# Nanobody variants against chorismate mutase

The target is chorismate mutase from Negativicutes.

Target sequence: MRGIRGAITVEKDTKDEIFQAVKLMVMGMCRTNKIDPSDIGAAIFSATPDLKSAFPAAGARFLKGFDAVPLFDTLEPEIENSLPRCIRALLLVDTDKPQSEIRHIYLGGAISLRPDLQVEE

Starting nanobody, numbered sequentially rather than by an antibody scheme: DVQLVESGGGLVQAGGSLRLSCAASGFTSDDDIMYWGRQAPGKGREWVSGIVGDGDVTAYASSVKGRFTISRDNAKNTLYLQMNNLKPEDTALYYCARIDADRGGVIYWGQGTQVTVSS

Predicted structure:
């Protein structure tokens, strides 16, 4: 079992924007690591307190193959000066890859959480 | 070298259209995530639209959904953003990004192309 982490920010607290962000983040986590949804044991989401319009996990239901994936929503800790309007995910997956070869996904404003993963021209 | 080069920006009046292109070189996989982001003055970077694989998933920020269309041409290794019904609020530096699955998931960024929408 390995863990894949992802994070993405949204511009507004709306149901549609939360769902669109989750779709992009979760599918990106799967494709980058070559994970079939059937090998996902659990998908755990958090959202910062400023996101109240929808459960992030509901956004993953739009993805092909996620009908059988257990989805779970949590609250993100409220920390001063932390990144606002941020959705995070942890996928627990079955894979032959060691944890050191797992690639975590950071999108939008969440890139600031891992500046070491960026390459600019 | 891996490079991302945006083009197609410019000055346009509200209600107009632009098509942005992002030419990518040095990449070998169609499984990458590509997306468009933007940064307006005084704001942080925001994702605008993303595409996974050869179009398996597309996603849009709610502020652009229905007006913008993301696409990619894997034969030309190019990402597109068709922007219709542009608003002054769309004024920003637009940049493309690619996560290369075969190169360890490193995120590559272009320099960006400026879009300015006058009212």
């Amino acid at each position: 079992m390995r863990g894949i982490r992802g994070a993405i920010t949204v511009e507004k607290d709306t149901k549609d924007e939360i769902f669109q962000a989750v779709k992009l983040m979760v599918m990106g986590m799967c494709r980058t690591n070559k994970i079939d949804p059937s090998d996902i044991g659990a998908a755990i989401f958090s959202a910062t307190p400023d996101l109240k319009s929808a459960f992030p996990a509901a956004g993953a239901r739009f993805l092909k193959g996620f009908d059988a994936v257990p989805l779970f929503d949590t609250l993100e800790p409220e920390i001063e000066n932390s990144l606002p309007r941020c959705i995070r995910a942890l996928l627990l997956v079955d894979t032959d890859k060691p944890q050191s070869e797992i690639r975590h996904i950071y999108l939008g404003g969440a890139i600031s959480l891992r500046p070491d993963l960026q390459v600019e021209e | 070298d891996v490079q991302l080069v945006e083009s197609g920006g410019g000055l346009v009046q509200a209600g107009g259209s632009l098509r942005l292109s992002c030419a990518a070189s040095g990449f070998t996989s169609d499984d990458d995530i590509m997306y468009w982001g933007r940064q307006a003055p005084g704001k942080g970077r925001e994702w605008v639209s993303g595409i996974v694989g050869d179009g398996d998933v597309t996603a849009y920020a709610s502020s652009v959904k229905g007006r913008f269309t993301i696409s990619r041409d894997n034969a030309k290794n190019t990402l597109y953003l068709q922007m219709n019904n542009l608003k002054p609020e769309d004024t920003a530096l637009y940049y493309c990004a690619r996560i290369d699955a075969d190169r360890g998931g490193v995120i590559y960024w272009g320099q960006g192309t400026q879009v300015t929408v006058s009212s």

Every structure and every gain, loss or tie in binding described here is computed, not measured.

## G105E

Problem: Binder G105, in CDR3, only grazes target T32 and R103. With glutamate here, would you predict a stronger or weaker binder?

Solution: Weaker, by prediction, so the starting design remains the incumbent, the best so far. The variant has no reliable pose, so its contacts are unknown. A long, charged side chain may be hard to fit here, even near an arginine.

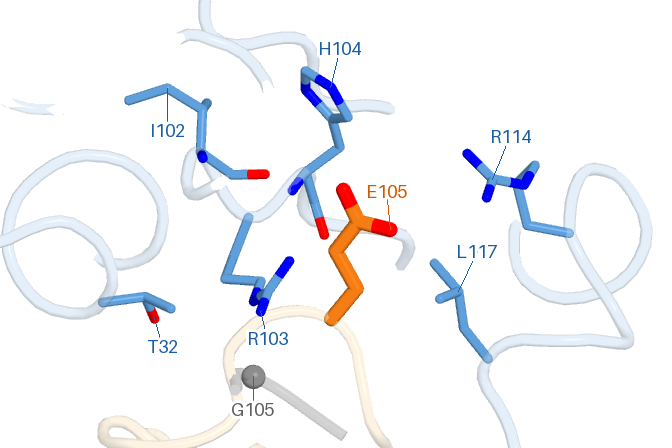
G105E laid onto the earlier design's pose, with the old residue gray, the new one orange and target residues, including T32, R103 and L117, blue. Here and below, any dashes link polar atoms that lie close in one sampled model; the discussion ignores those that don't recur across predictions.

## Y108W

Problem: Binder Y108, in CDR3, rests against target V119. What happens to predicted binding in the Y108W variant?

Solution: It likely stays put, and the incumbent stands. Tryptophan also meets V119, while binder Q3 loses contact with target E121. Either aromatic ring seems to serve.

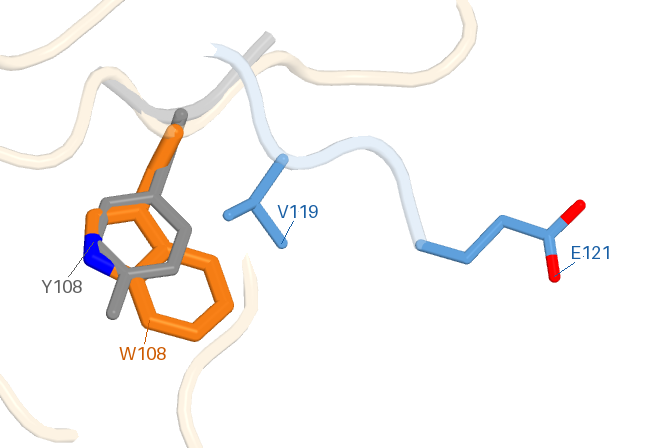
Y108W beside target V119 and E121.

## T58S

Problem: Binder T58, in CDR2, lightly brushes target Q20 and K23. If you tried serine, what outcome would you anticipate?

Solution: Essentially no predicted change, so threonine stays. Serine makes no lasting target contact, suggesting that the missing methyl group matters little. Hydrogen bonds to target Q20 and Q118 and a contact with E121 disappear elsewhere, without evident cost.

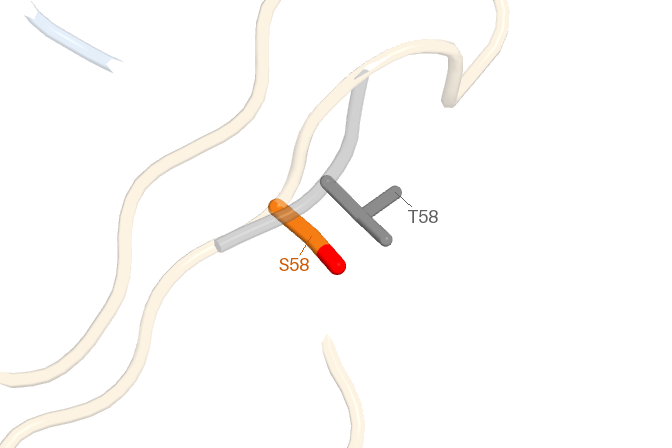
T58S, with no target residue near enough to draw.

## I107T

Problem: Binder I107, in CDR3, forms backbone-to-backbone hydrogen bonds with target L117 and V119. Would you call I107T a stronger or weaker binder?

Solution: Stronger, by prediction, and this variant becomes the incumbent. Threonine keeps both bonds and adds contact with target Q118. Binder A59 also reaches target L24, while binder Q3 leaves target E121. A smaller, partly polar side chain may fit better here while keeping the β-branching that favors an extended backbone.

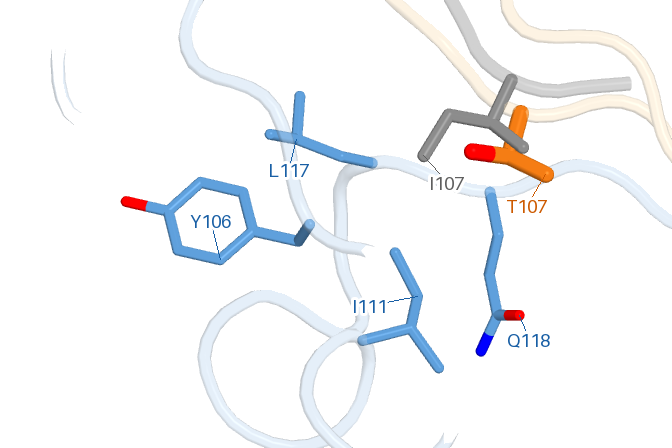
I107T among target Y106, I111, L117 and Q118.

## D102S

Problem: Binder D102, in CDR3, forms a salt bridge with target K34 in the starting design but has no stable partner in the incumbent. What happens to binding with D102S?

Solution: It is predicted to hold level, and the substitution is not kept. Serine finds no stable partner either, so the charge here appears dispensable.

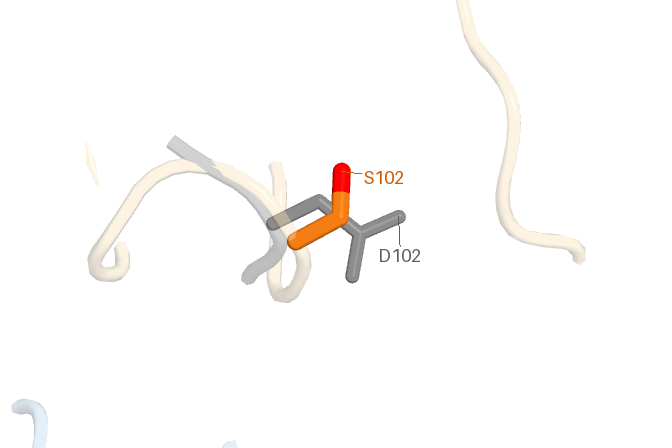
D102S, with no target residue within drawing distance.

## A101L

Problem: Binder A101, in CDR3, sits against target T32. What would you anticipate from leucine here?

Solution: A large predicted decline, so alanine stays. Leucine still meets T32, but binder I33 loses target I105, and binder V106 and T107 both lose target Q118. The bulk probably pushes neighboring residues out of place, which a regained contact between binder W109 and target I111 does not offset.

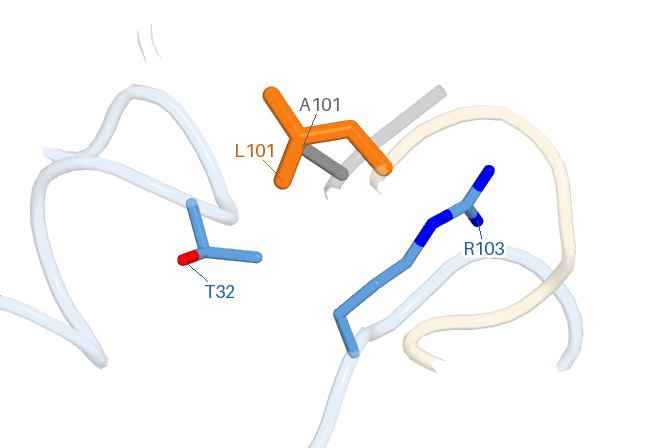
A101L beside target T32 and R103.

## G50M

Problem: Binder G50, in CDR2, makes only glancing contact with L24 on a target helix. Would G50M give a stronger or weaker binder?

Solution: Weaker, as modelled, and the incumbent stands. Methionine reaches target L24 and L107, and other CDR2 residues gain contact with L24. However, binder Y35 loses L107, and binder W47 loses both target I8 and its hydrogen bond to the target T9 backbone. Filling this space seems to displace two useful aromatic rings.

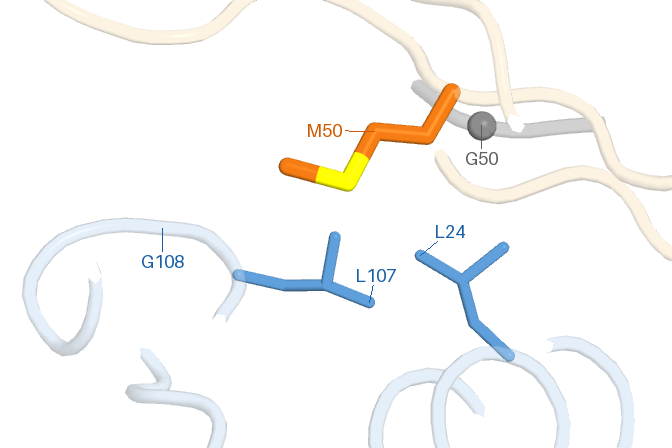
G50M near target L24, L107 and G108.

## G105A

Problem: In the incumbent, binder G105 just skims target R103 and L117. What happens to binding in the G105A variant?

Solution: It is predicted to go up, and G105A joins I107T in the incumbent. Alanine settles against R103, and binder Y35 gains a hydrogen bond to the target G108 backbone, though binder V106 loses target V119. A methyl group may fill a small gap and steady CDR3 without glutamate's length or charge.

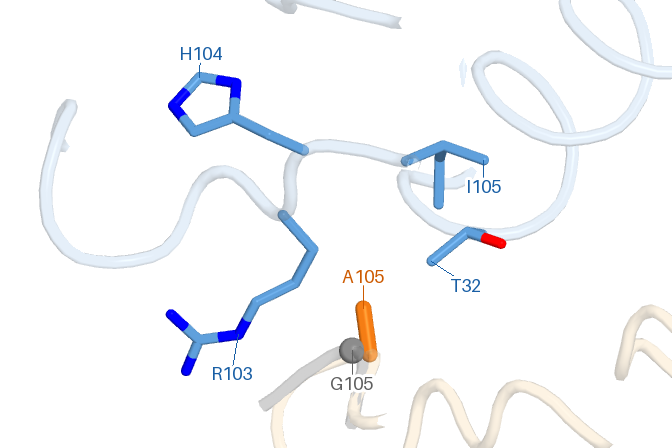
G105A near target T32, R103, H104 and I105.

## G104R

Problem: Binder G104, in CDR3, has only marginal contact with target R103. If you tried arginine, what would you expect for binding?

Solution: Essentially no computed change, so glycine stays. The new arginine lies against R103, but pairing two positive charges may cancel the benefit of that contact.

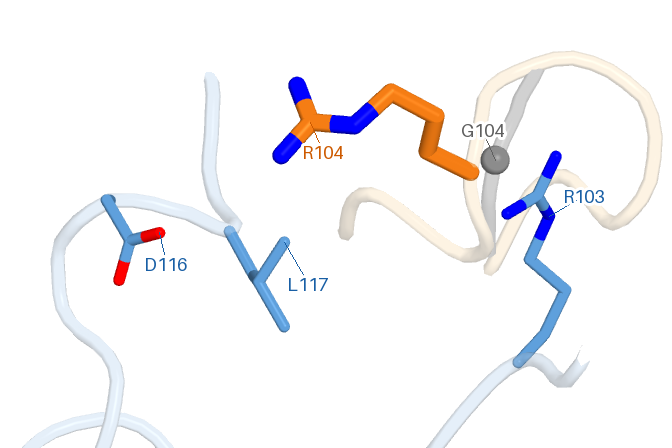
G104R near target R103, D116 and L117.

## A105Y

Problem: Binder A105 now leans on target R103. Would tyrosine here make a stronger or weaker binder?

Solution: Much weaker, by prediction, and alanine is retained. Tyrosine touches target R103 and L117, and binder V106 trades target Q118 for V119. Binder Y35 loses its bond to target G108, and binder I99 loses target L107. Together with G105E, this suggests room for only a small side chain.

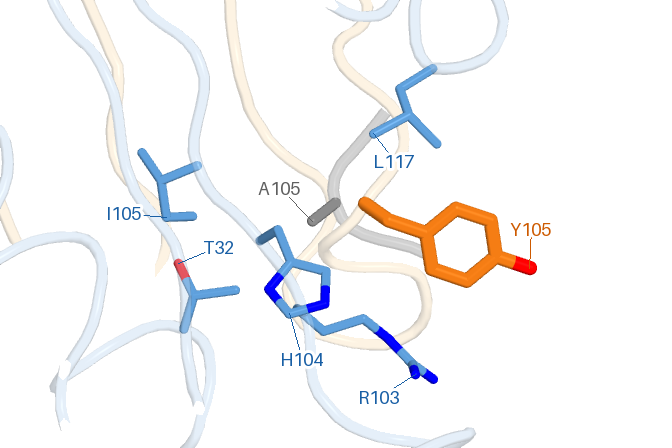
A105Y among target T32, R103, H104, I105 and L117.

## V52H

Problem: Binder V52, in CDR2, nestles against M27, G28 and R31 on a target helix. What happens to binding with V52H?

Solution: It is predicted to fall sharply, and the incumbent stands. No dependable pose emerges, so contacts cannot explain the drop. A rigid, polar ring is plausibly a poor match for this largely nonpolar patch.

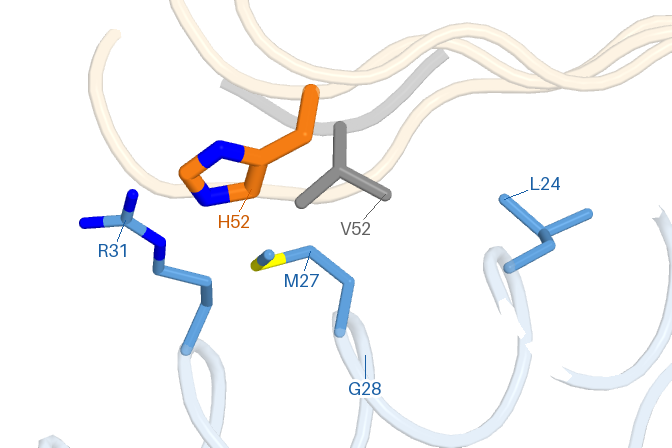
V52H beside target L24, M27, G28 and R31.

## V52I

Problem: Start again from binder V52, against target M27, G28 and R31. What outcome would you anticipate from isoleucine?

Solution: A predicted improvement, and V52I enters the incumbent. Isoleucine keeps M27 and R31 and exchanges G28 for target L24, while the binder T58 backbone gains a hydrogen bond to target K23. Unlike histidine, it is branched and aliphatic, and its extra carbon probably extends the hydrophobic fit along the helix.

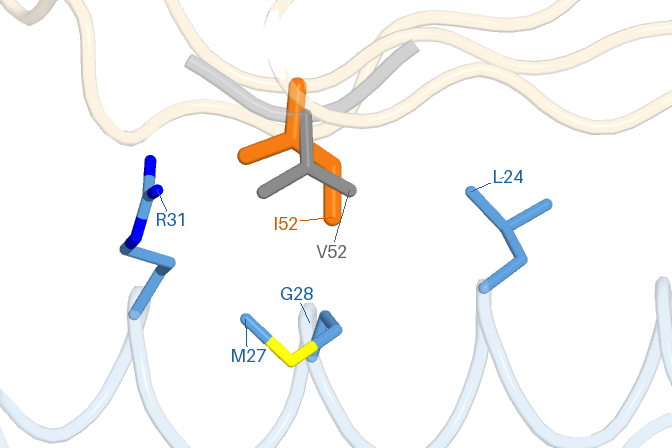
V52I beside target L24, M27, G28 and R31.

## V106I

Problem: Binder V106, in CDR3, lies along target L117 and Q118. Would you call V106I stronger or weaker?

Solution: Neither; predicted binding is comparable, so valine stays. Isoleucine touches the same two residues, and its extra carbon apparently finds nothing new to cover.

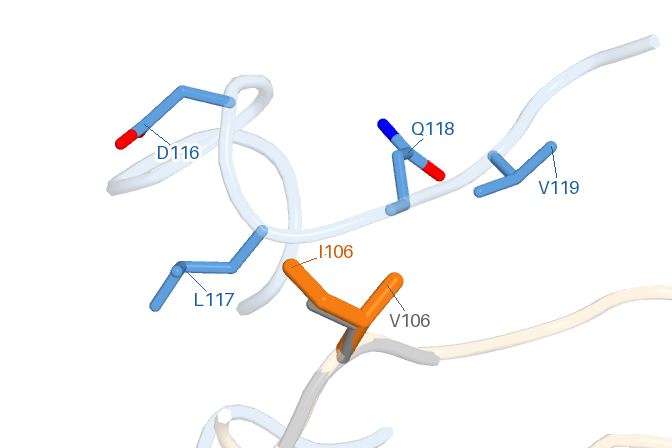
V106I beside target D116, L117, Q118 and V119.

## I51Q

Problem: Binder I51, in CDR2, scarcely reaches target L24. What happens to binding in the I51Q variant?

Solution: It is predicted to go down, and the substitution is dropped. Glutamine is just as marginal to L24, so the contacts do not explain the loss. Isoleucine may instead support CDR2 from within the nanobody's core.

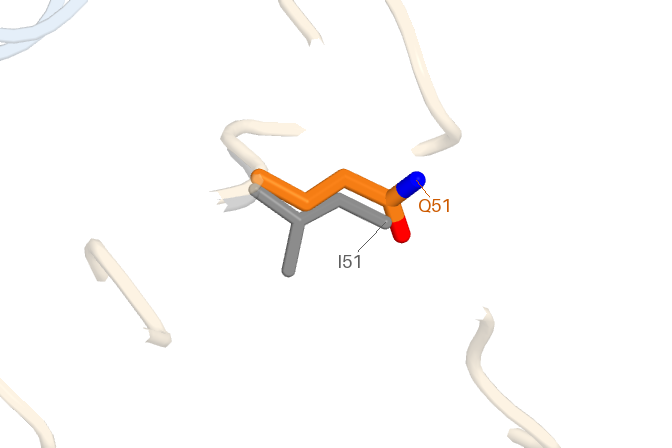
I51Q, with no target residue close enough to show.

## Y35V

Problem: Binder Y35, in CDR1, presses on target L107 and hydrogen-bonds to the target G108 backbone. If you tried valine, what would you anticipate?

Solution: A steep predicted decline, so tyrosine stays. Valine hardly reaches L107 and has no hydroxyl for the bond. Binder I99 also loses target I105, and binder V106 loses target L117 and Q118. The ring probably both grips the target and supports CDR3.

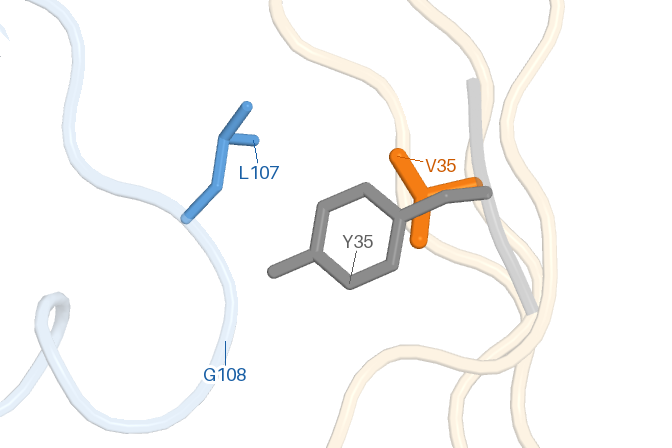
Y35V near target L107 and G108.

## T107Y

Problem: Binder T107 pairs its backbone with target L117 and V119 and touches Q118. Would T107Y be a stronger or weaker binder?

Solution: Far weaker, as computed, and threonine is retained. Tyrosine contacts target Y106, I111 and L117 and hydrogen-bonds to the Y106 backbone, but gives up the V119 bond and the Q118 contact. Binder Y35 loses its bond to target G108, and binder I99 and V106 lose target L107 and L117, respectively. The ring may pry the paired backbones apart, consistent with compact threonine outranking isoleucine.

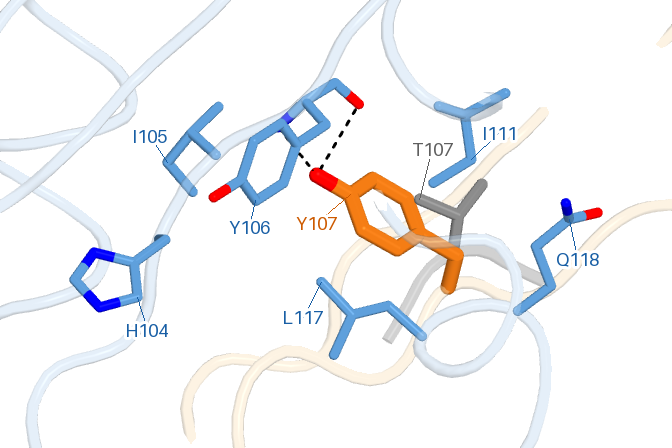
T107Y among target Y106, I111, L117 and Q118.

## I107T, G105A and V52I together

The best design carries these three substitutions. It is predicted to bind far better than the start, and its interface is modelled with confidence.

Final sequence: DVQLVESGGGLVQAGGSLRLSCAASGFTSDDDIMYWGRQAPGKGREWVSGIIGDGDVTAYASSVKGRFTISRDNAKNTLYLQMNNLKPEDTALYYCARIDADRGAVTYWGQGTQVTVSS

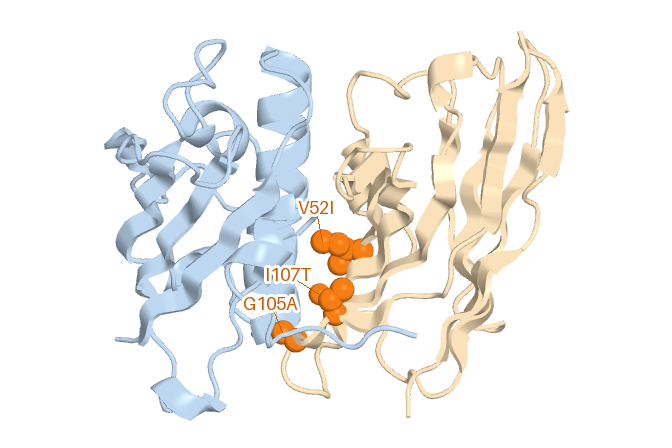
The final complex, with the target pale blue, the binder pale orange and the side chains changed by V52I, G105A and I107T as orange spheres.

## What this target wants from a binder

Against the target helix bearing L24, M27 and R31, the predictions favor a branched aliphatic residue at binder position 52, with isoleucine the best tried. Against target L107 and G108, they favor the ring and hydroxyl of binder Y35. Binder W47 makes broad contact nearby, and binder D31, R45, D56 and K65 form salt bridges with target K34, E120, R31 and D16, respectively, although no variant tests these residues.

In CDR3, the predictions favor compact side chains: alanine at 101 against target T32, alanine at 105 against target R103, and threonine at 107, where the binder backbone pairs with the target's C-terminal stretch. Binder positions 58, 102, 104, 106 and 108 tolerate the substitution tried at each, without benefit.

The predictions disfavor bulk at binder positions 50, 101, 105 and 107, glutamate at 105, glutamine at 51, histidine at 52 and valine at 35. Above all, they disfavor a larger side chain that gains contacts of its own at the expense of its neighbors' contacts.